Side-chain changes in a nanobody against an SCP2 domain-containing protein

The target was an SCP2 domain-containing protein from Actinomycetota, possibly a single domain of it.

Target sequence: MIEDILKQFKSNLTDKNIDLSSIYFEITDIDKTFNLDSCVQINSSIEDGKFLKFKISTENLLLIVKGKKHPEDLLFNEKVKISGDISILAP

Starting nanobody, numbered sequentially: QVQLVESGGGSVQPGESLRLSCQASGRPSSPLIMAWYRQAPGKQRELVARIYSDGSTEYGDSAWGRFTISRDNTRNTVYLQMTSLNVEDTAVYYCNGIFLSSVPGPLFSEYWGRGTQVTVSS

Co-folded model of the target and the binder:
């Protein structure tokens, strides 16, 4: 299930200063969007405001969690796409 | 790991121009944000300019109208073109970058260069 994969992805993060509630995953093969902090599917559009969204397939997300692929390599190869307000990462 | 290395600093007279470069090296990746900051003696570090991965830019108050940030689309290199320099621009200029990282670990990694000195003497 995507929720379990996201829980593992979240557990692999060491960041303590990032607001994970502003980060979303759109899973392209099932056309569903999940919040990273809760790991739960959202049923509506992301509301206006500052967020980041990762667009990625179930397969590639699982490869990240298994340590077979890294997010930066997938971004470089256009297998993950980032949208939303990148400025939320700026200090 | 990413390493950011600035170059192009030096001493110039008021009214002259300089171009700073920041070369990112190490693991290839797509930076999300690249930026220039500066710190004059006795002052806090302040934003000069940012460039986002979508090409949009943002400028601090000190850079208004005189400085231009740009990126080489084929390289991990960011430039700061500084024109009409004055004594108040004397500072150490730092390159800053925010990158998507490997997991496990931090999702986003922030890197700083060691800085390059710009001195404008009257």
């Amino acid at each position: 299930m995507i929720e379990d994969i996201l829980k593992q992805f979240k557990s692999n993060l060491t960041d303590k200063n990032i607001d994970l509630s502003s980060i979303y995953f759109e899973i392209t093969d099932i056309d569903k969007t999940f919040n990273l902090d809760s790991c739960v599917q959202i049923n509506s559009s992301i509301e206006d405001g500052k967020f980041l969204k990762f667009k990625i397939s179930t397969e590639n997300l699982l490869l990240i969690v298994k340590g077979k692929k890294h997010p930066e390599d997938l971004l470089f190869n256009e297998k993950v796409k980032i949208s939303g307000d990148i400025s939320i990462l700026a200090p | 790991q990413v390493q950011l290395v600035e170059s192009g600093g030096g001493s110039v007279q008021p009214g002259e121009s300089l171009r700073l470069s920041c070369q990112a090296s190490g693991r290839p990746s797509s930076p999300l944000i690249m930026a220039w900051y500066r710190q004059a003696p006795g002052k806090q570090r302040e934003l000069v300019a940012r460039i986002y991965s979508d090409g949009s830019t943002e400028y601090g108050d000190s850079a208004w109208g005189r400085f231009t940030i740009s990126r080489d689309n084929t390289r991990n290199t960011v430039y700061l073109q500084m024109t009409s320099l004055n004594v108040e621009d004397t500072a150490v200029y730092y390159c800053n970058g925010i990158f998507l990282s490997s997991v496990p670990g931090p999702l986003f990694s922030e890197y700083w260069g060691r800085g390059t000195q710009v001195t404008v003497s009257s």

All structures and binding outcomes were computed, and none was measured.

1. For this binder, Y52T in CDR2 with I98F and S101M in CDR3 was predicted to hinder binding greatly. In the starting design, the first parent sequence, Tyr52 lay against target Ile86 and Ser87, Ile98 met target Leu89, and Ser101 made little contact. The variant could not be placed reliably, so the cause stayed unclear.

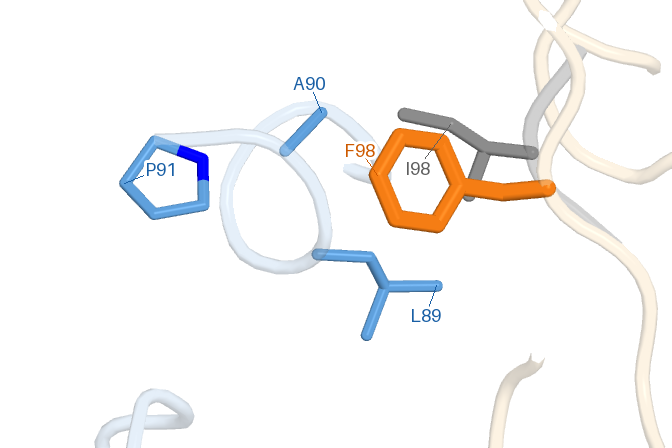
I98F near target Leu89, Ala90 and Pro91, with the old side chain gray, the new one orange and target residues blue. Here and below, any dashes link polar atoms that lie close in one sampled model; a bond that most other predictions lack is treated as absent in the text.

2. Modelling of I98L and V103P, both in CDR3, indicated improved binding, and this variant became the parent sequence. Leu98 still met target Leu89, while Pro103 kept valine's contacts with target Phe9, Asn12 and Leu13 but left Pro71. Binder Pro28 also reached target Phe76. Proline may have stiffened the loop usefully, though neither change was tested alone.

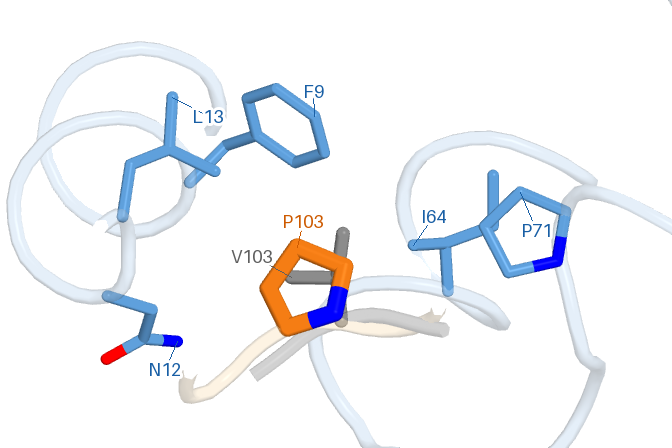
V103P among target Phe9, Asn12, Leu13 and Pro71.

3. With R27N in CDR1 and S101W and P104L in CDR3, affinity was expected to decrease sharply. Binder Arg27 had formed a salt bridge with target Asp73, and Pro104 had rested on target Asn12. No dependable complex emerged. Lost charge pairing, a looser loop or tryptophan's bulk might have contributed.

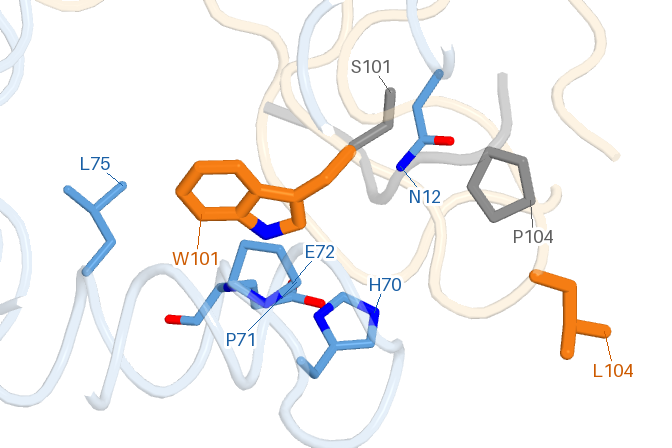
S101W and P104L near target Asn12, His70 and Pro71.

4. What the CDR3 changes L98I, F99N and L107F did to predicted binding was weaken it greatly. Binder Leu107 had touched target Phe9 and hydrogen-bonded through its backbone to Asp15, whereas Phe99 only grazed target Glu72. The variant's placement was uncertain. Since Ile98 had been accommodated at the start, the other changes seemed likelier causes.

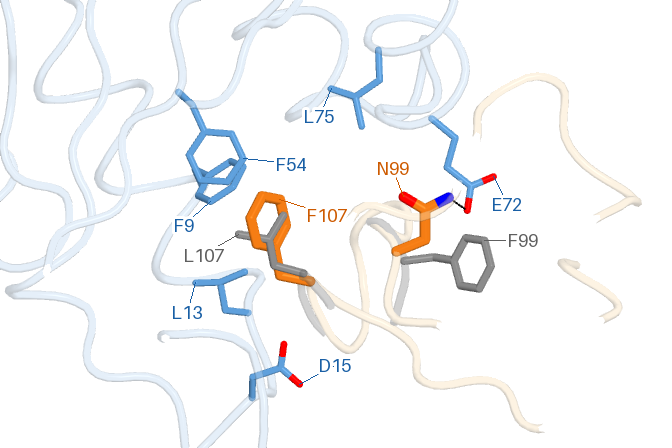
L107F and F99N near target Phe9, Asp15 and Glu72.

5. According to the prediction, S30H in CDR1 and F108N in CDR3 made the binder far worse at holding the target. His30 preserved serine's contacts. Binder Phe108 had nestled among target Ile18, Ile23, Leu52, Phe54 and Leu89, a hydrophobic pocket that the small, polar asparagine scarcely reached and probably suited poorly.

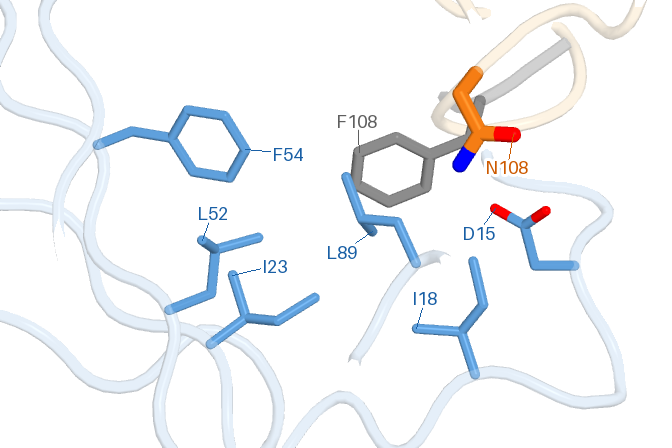
F108N among target Ile18, Ile23, Leu52, Phe54 and Leu89.

6. The variant with S30L in CDR1 and F99L and F108L in CDR3 was predicted to bind better than the parent sequence, and replaced it. Leu30 lost steady contact, Leu99 settled against target Glu72, and Leu108 retained only target Leu89. Elsewhere, binder Leu32 gained target Ile82, and binder Arg50 and Leu98 gained Pro91. These mixed shifts did not clearly explain the improvement.

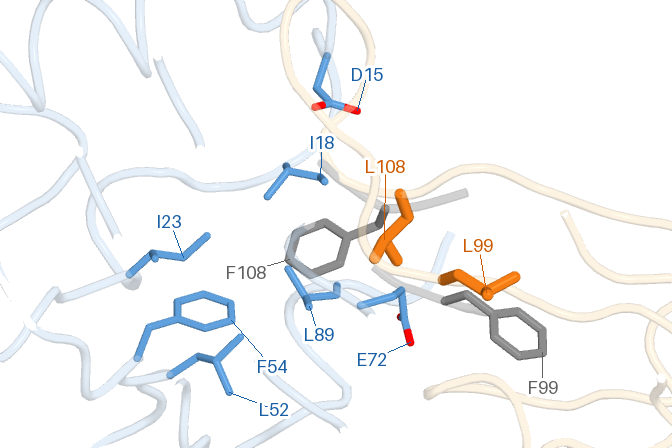
F108L and F99L near target Ile18, Phe54, Glu72 and Leu89.

7. For this binder, P28T in CDR1 with S53D in CDR2 hindered modelled binding severely. Thr28 still met target Phe76, and position 53 still only brushed target Ile86. The harm may have been indirect, since binder Ile33 lost target Leu89 and binder Arg50 lost Pro91.

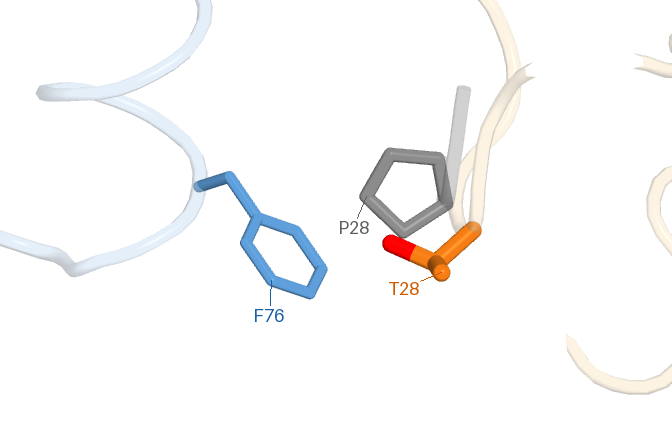
P28T beside target Phe76.

8. Modelling of I33T, Y52G and L108V, one in each CDR, indicated greatly impaired binding. Binder Ile33 and Tyr52 had together covered target Ile86, Ser87, Leu89 and Ala90. Their smaller replacements reached only Ile86, while Val108 kept target Leu89. Uncovering this largely nonpolar patch was a plausible cause.

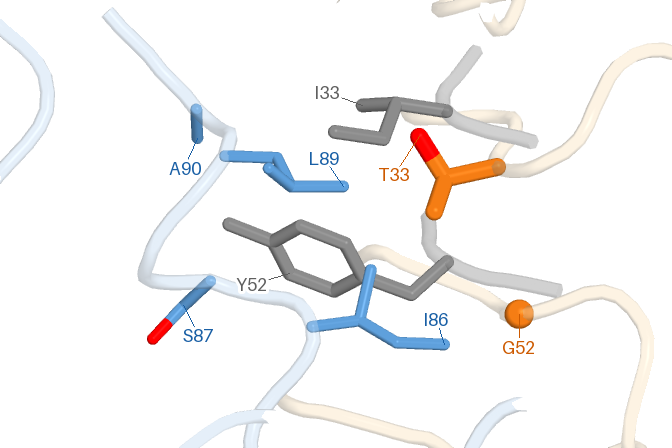
I33T and Y52G facing target Ile86, Ser87, Leu89 and Ala90.

9. With L107D and L108F in CDR3, affinity was expected to fall steeply. Binder Leu107 had lain among target Phe9, Leu13 and Ile18, and Leu108 against target Leu89. The variant had no trustworthy placement. Phe108 had fitted earlier designs, so suspicion fell on aspartate, whose charge is costly to bury among hydrophobic residues.

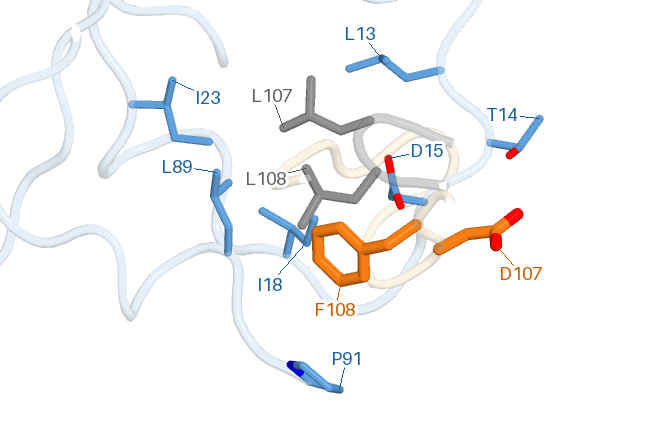
L107D and L108F, overlaid on the parent sequence's pose, near target Leu13, Ile18 and Leu89.

10. The predicted effect of Y52I in CDR2 with L99F and L100F in CDR3 was to weaken binding. Phe99 kept target Glu72. Phe100 left target Pro71 and reached Leu75, Ile82 and Leu89, but binder Leu32 lost Ile82, perhaps crowded out by the ring. Ile52 also gave up target Ser87 and Ala90. Wider contact at one position did not ensure a better interface.

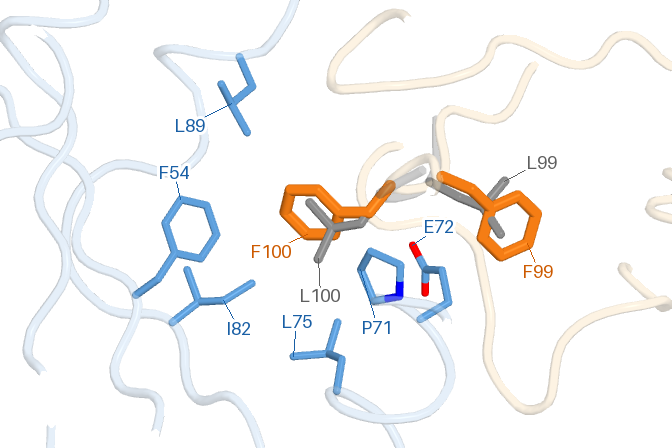
L100F and L99F near target Phe54, Glu72, Leu75 and Ile82.

11. According to the prediction, S102A and P103R in CDR3 made the binder worse at holding the target. Ala102 made closer contact with target His70, but Arg103 found no steady partner, whereas proline had sat against target Phe9 and Ile64. A long, charged side chain probably matched that nonpolar site poorly.

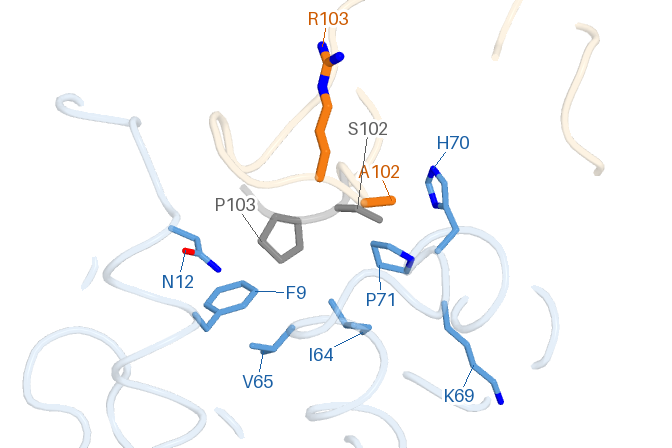
P103R and S102A near target Phe9, Ile64 and His70.

12. The variant with Y52W in CDR2 and G105D in CDR3 was compared with the parent sequence, and its predicted binding was far worse. Binder Gly105 had formed backbone-to-backbone hydrogen bonds with target Asn12 and Thr14. Aspartate may have disfavored that geometry, or tryptophan may have fitted poorly beside target Ile86, but no reliable structure showed which.

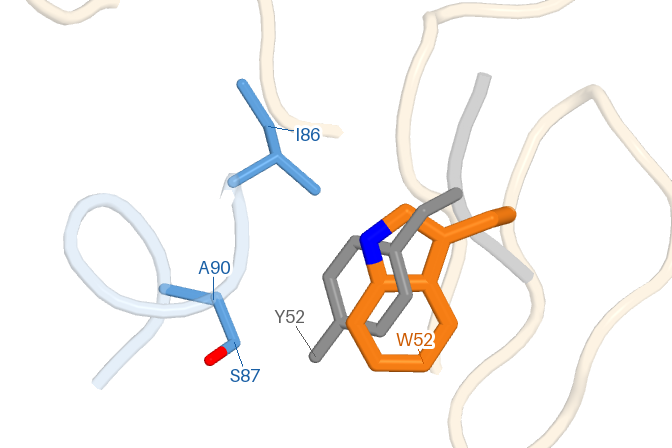
Y52W beside target Ile86, Ser87 and Ala90.

13. For this binder, L99W and L108M in CDR3 were predicted to help binding, and both entered the parent sequence. Like the leucines before them, Trp99 met target Glu72 and Met108 met target Leu89. Binder Arg27 gained packing and a hydrogen bond with target His70. The broad ring or flexible methionine may have fitted more closely, but their contributions could not be separated.

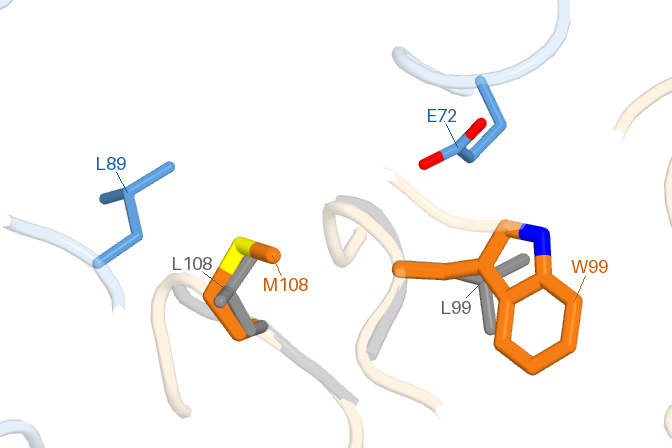
L99W and L108M with target Glu72 and Leu89.

14. Modelling of R50Q in CDR2 and L100Y in CDR3 indicated severely impaired binding. Binder Arg50 had touched target Ala90, while Leu100 lay against target Phe54, Pro71 and Glu72. The complex was too uncertain to interpret, although tyrosine's bulk and hydroxyl might have been unwelcome in leucine's site.

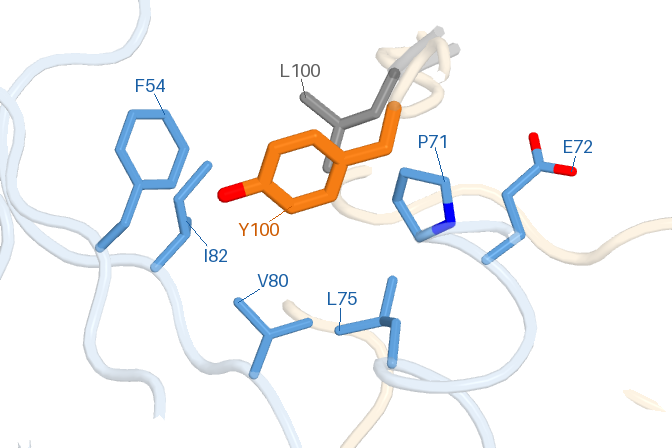
L100Y among target Phe54, Pro71, Glu72 and Leu75.

15. With L32G in CDR1 and L107Q in CDR3, affinity was expected to drop sharply. Binder Leu32 had covered target Leu75 and Ile82, and Leu107 had contacted target Phe9, Leu13, Ile18 and Leu89. No convincing arrangement emerged, plausibly because both changes took nonpolar surface away from hydrophobic sites.

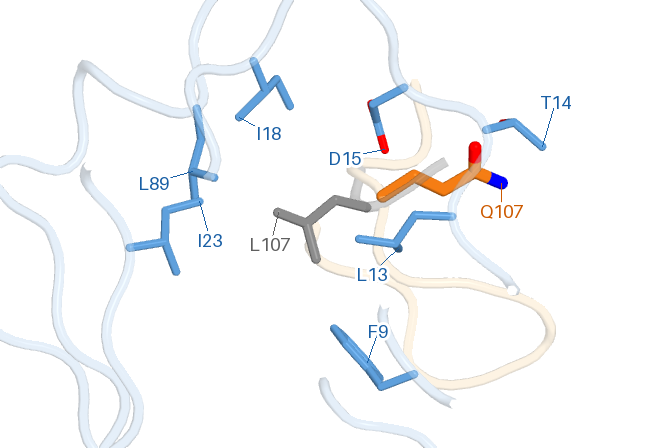
L107Q, overlaid on the parent sequence's pose, among target Phe9, Leu13, Ile18 and Leu89.

16. What Y52L in CDR2 and G105D in CDR3 did to computed binding was weaken it greatly. As in variant 12, the binder could not be positioned with confidence. The shared aspartate suggested that glycine's conformational freedom supported the backbone bonds to target Asn12 and Thr14, but both variants had also lost binder Tyr52.

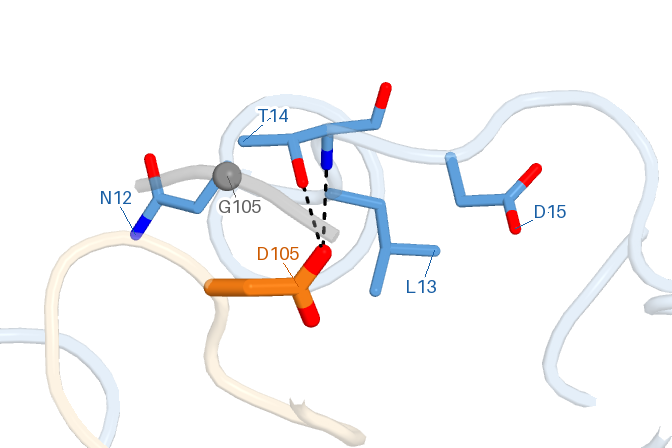
G105D beside target Asn12, Leu13, Thr14 and Asp15.

17. According to the prediction, L98R and S102G in CDR3 left the binder far worse at holding the target. Position 98 shifted from target Pro91 to Ala90, and position 102 stayed marginal. Binder Tyr52 lost Ala90, and binder Pro104 lost target Asn12. Charge beside a nonpolar patch or added loop flexibility could have been responsible.

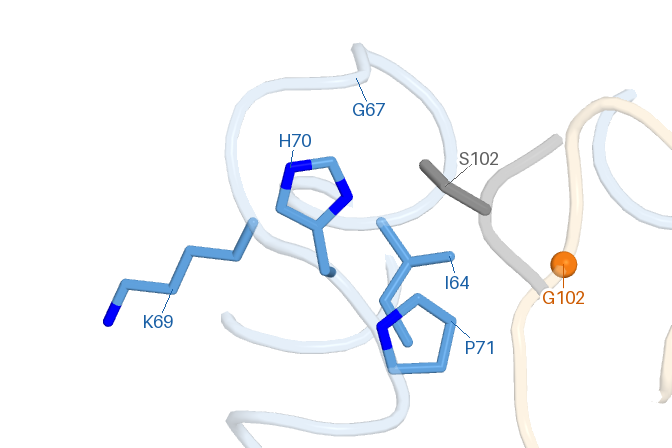
S102G near target Lys69, His70 and Pro71.

18. The variant with Y52S in CDR2 and P103V and L107P in CDR3 was predicted to bind far worse than the parent sequence. Val103 added target Val65, but Ser52 kept only target Ile86. Pro107 lost target Phe9 and Leu89 along with the backbone hydrogen bond to Asp15, consistent with proline having no amide hydrogen to donate.

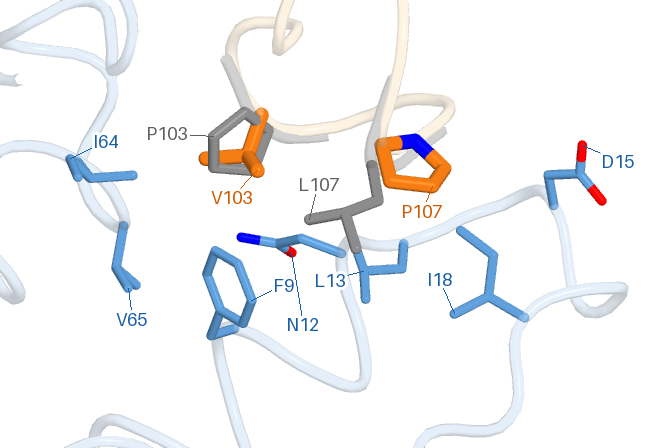
L107P and P103V near target Phe9, Asp15, Ile18 and Val65.

Variant 13 was the best design overall, with far better predicted binding than the start. It accumulated changes from variants 2, 6 and 13, differing from the start by S30L, I98L, F99W, V103P and F108M.

Final sequence: QVQLVESGGGSVQPGESLRLSCQASGRPSLPLIMAWYRQAPGKQRELVARIYSDGSTEYGDSAWGRFTISRDNTRNTVYLQMTSLNVEDTAVYYCNGLWLSSPPGPLMSEYWGRGTQVTVSS

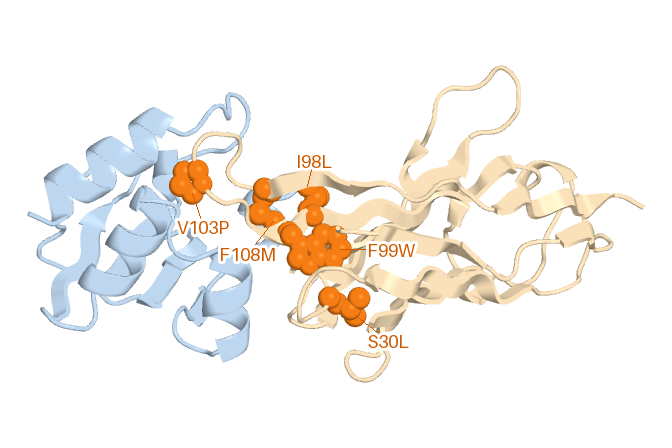
The final complex, with the target pale blue, the binder pale orange and side chains that differ from the start as orange spheres.

The predictions favored a largely hydrophobic CDR3 secured by backbone hydrogen bonds. Binder Leu100 lay against target Phe54 and Pro71, Pro103 against target Phe9 and Ile64, and Leu107 among target Phe9, Leu13, Ile18 and Leu89. The backbones of Leu100, Gly105 and Leu107 bonded to target Glu72, to Asn12 and Thr14, and to Asp15, respectively. The preferred combination also had leucine at 98, tryptophan at 99 and methionine at 108, where an aromatic ring was unnecessary.

Outside CDR3, they favored aliphatic side chains at binder positions 32 and 33 and tyrosine at 52, together covering target Leu75, Ile82 and the patch around Ile86 and Ala90. Binder Arg27 hydrogen-bonded to target His70, and Pro28 rested on target Phe76. They disfavored charged or polar replacements at binder positions 98, 103, 107 and 108, aromatic rings at 100, smaller residues at 32 and 33, and every tested replacement of Tyr52, Gly105 or Leu107. Because changes always came in groups, each of these preferences remained an inference.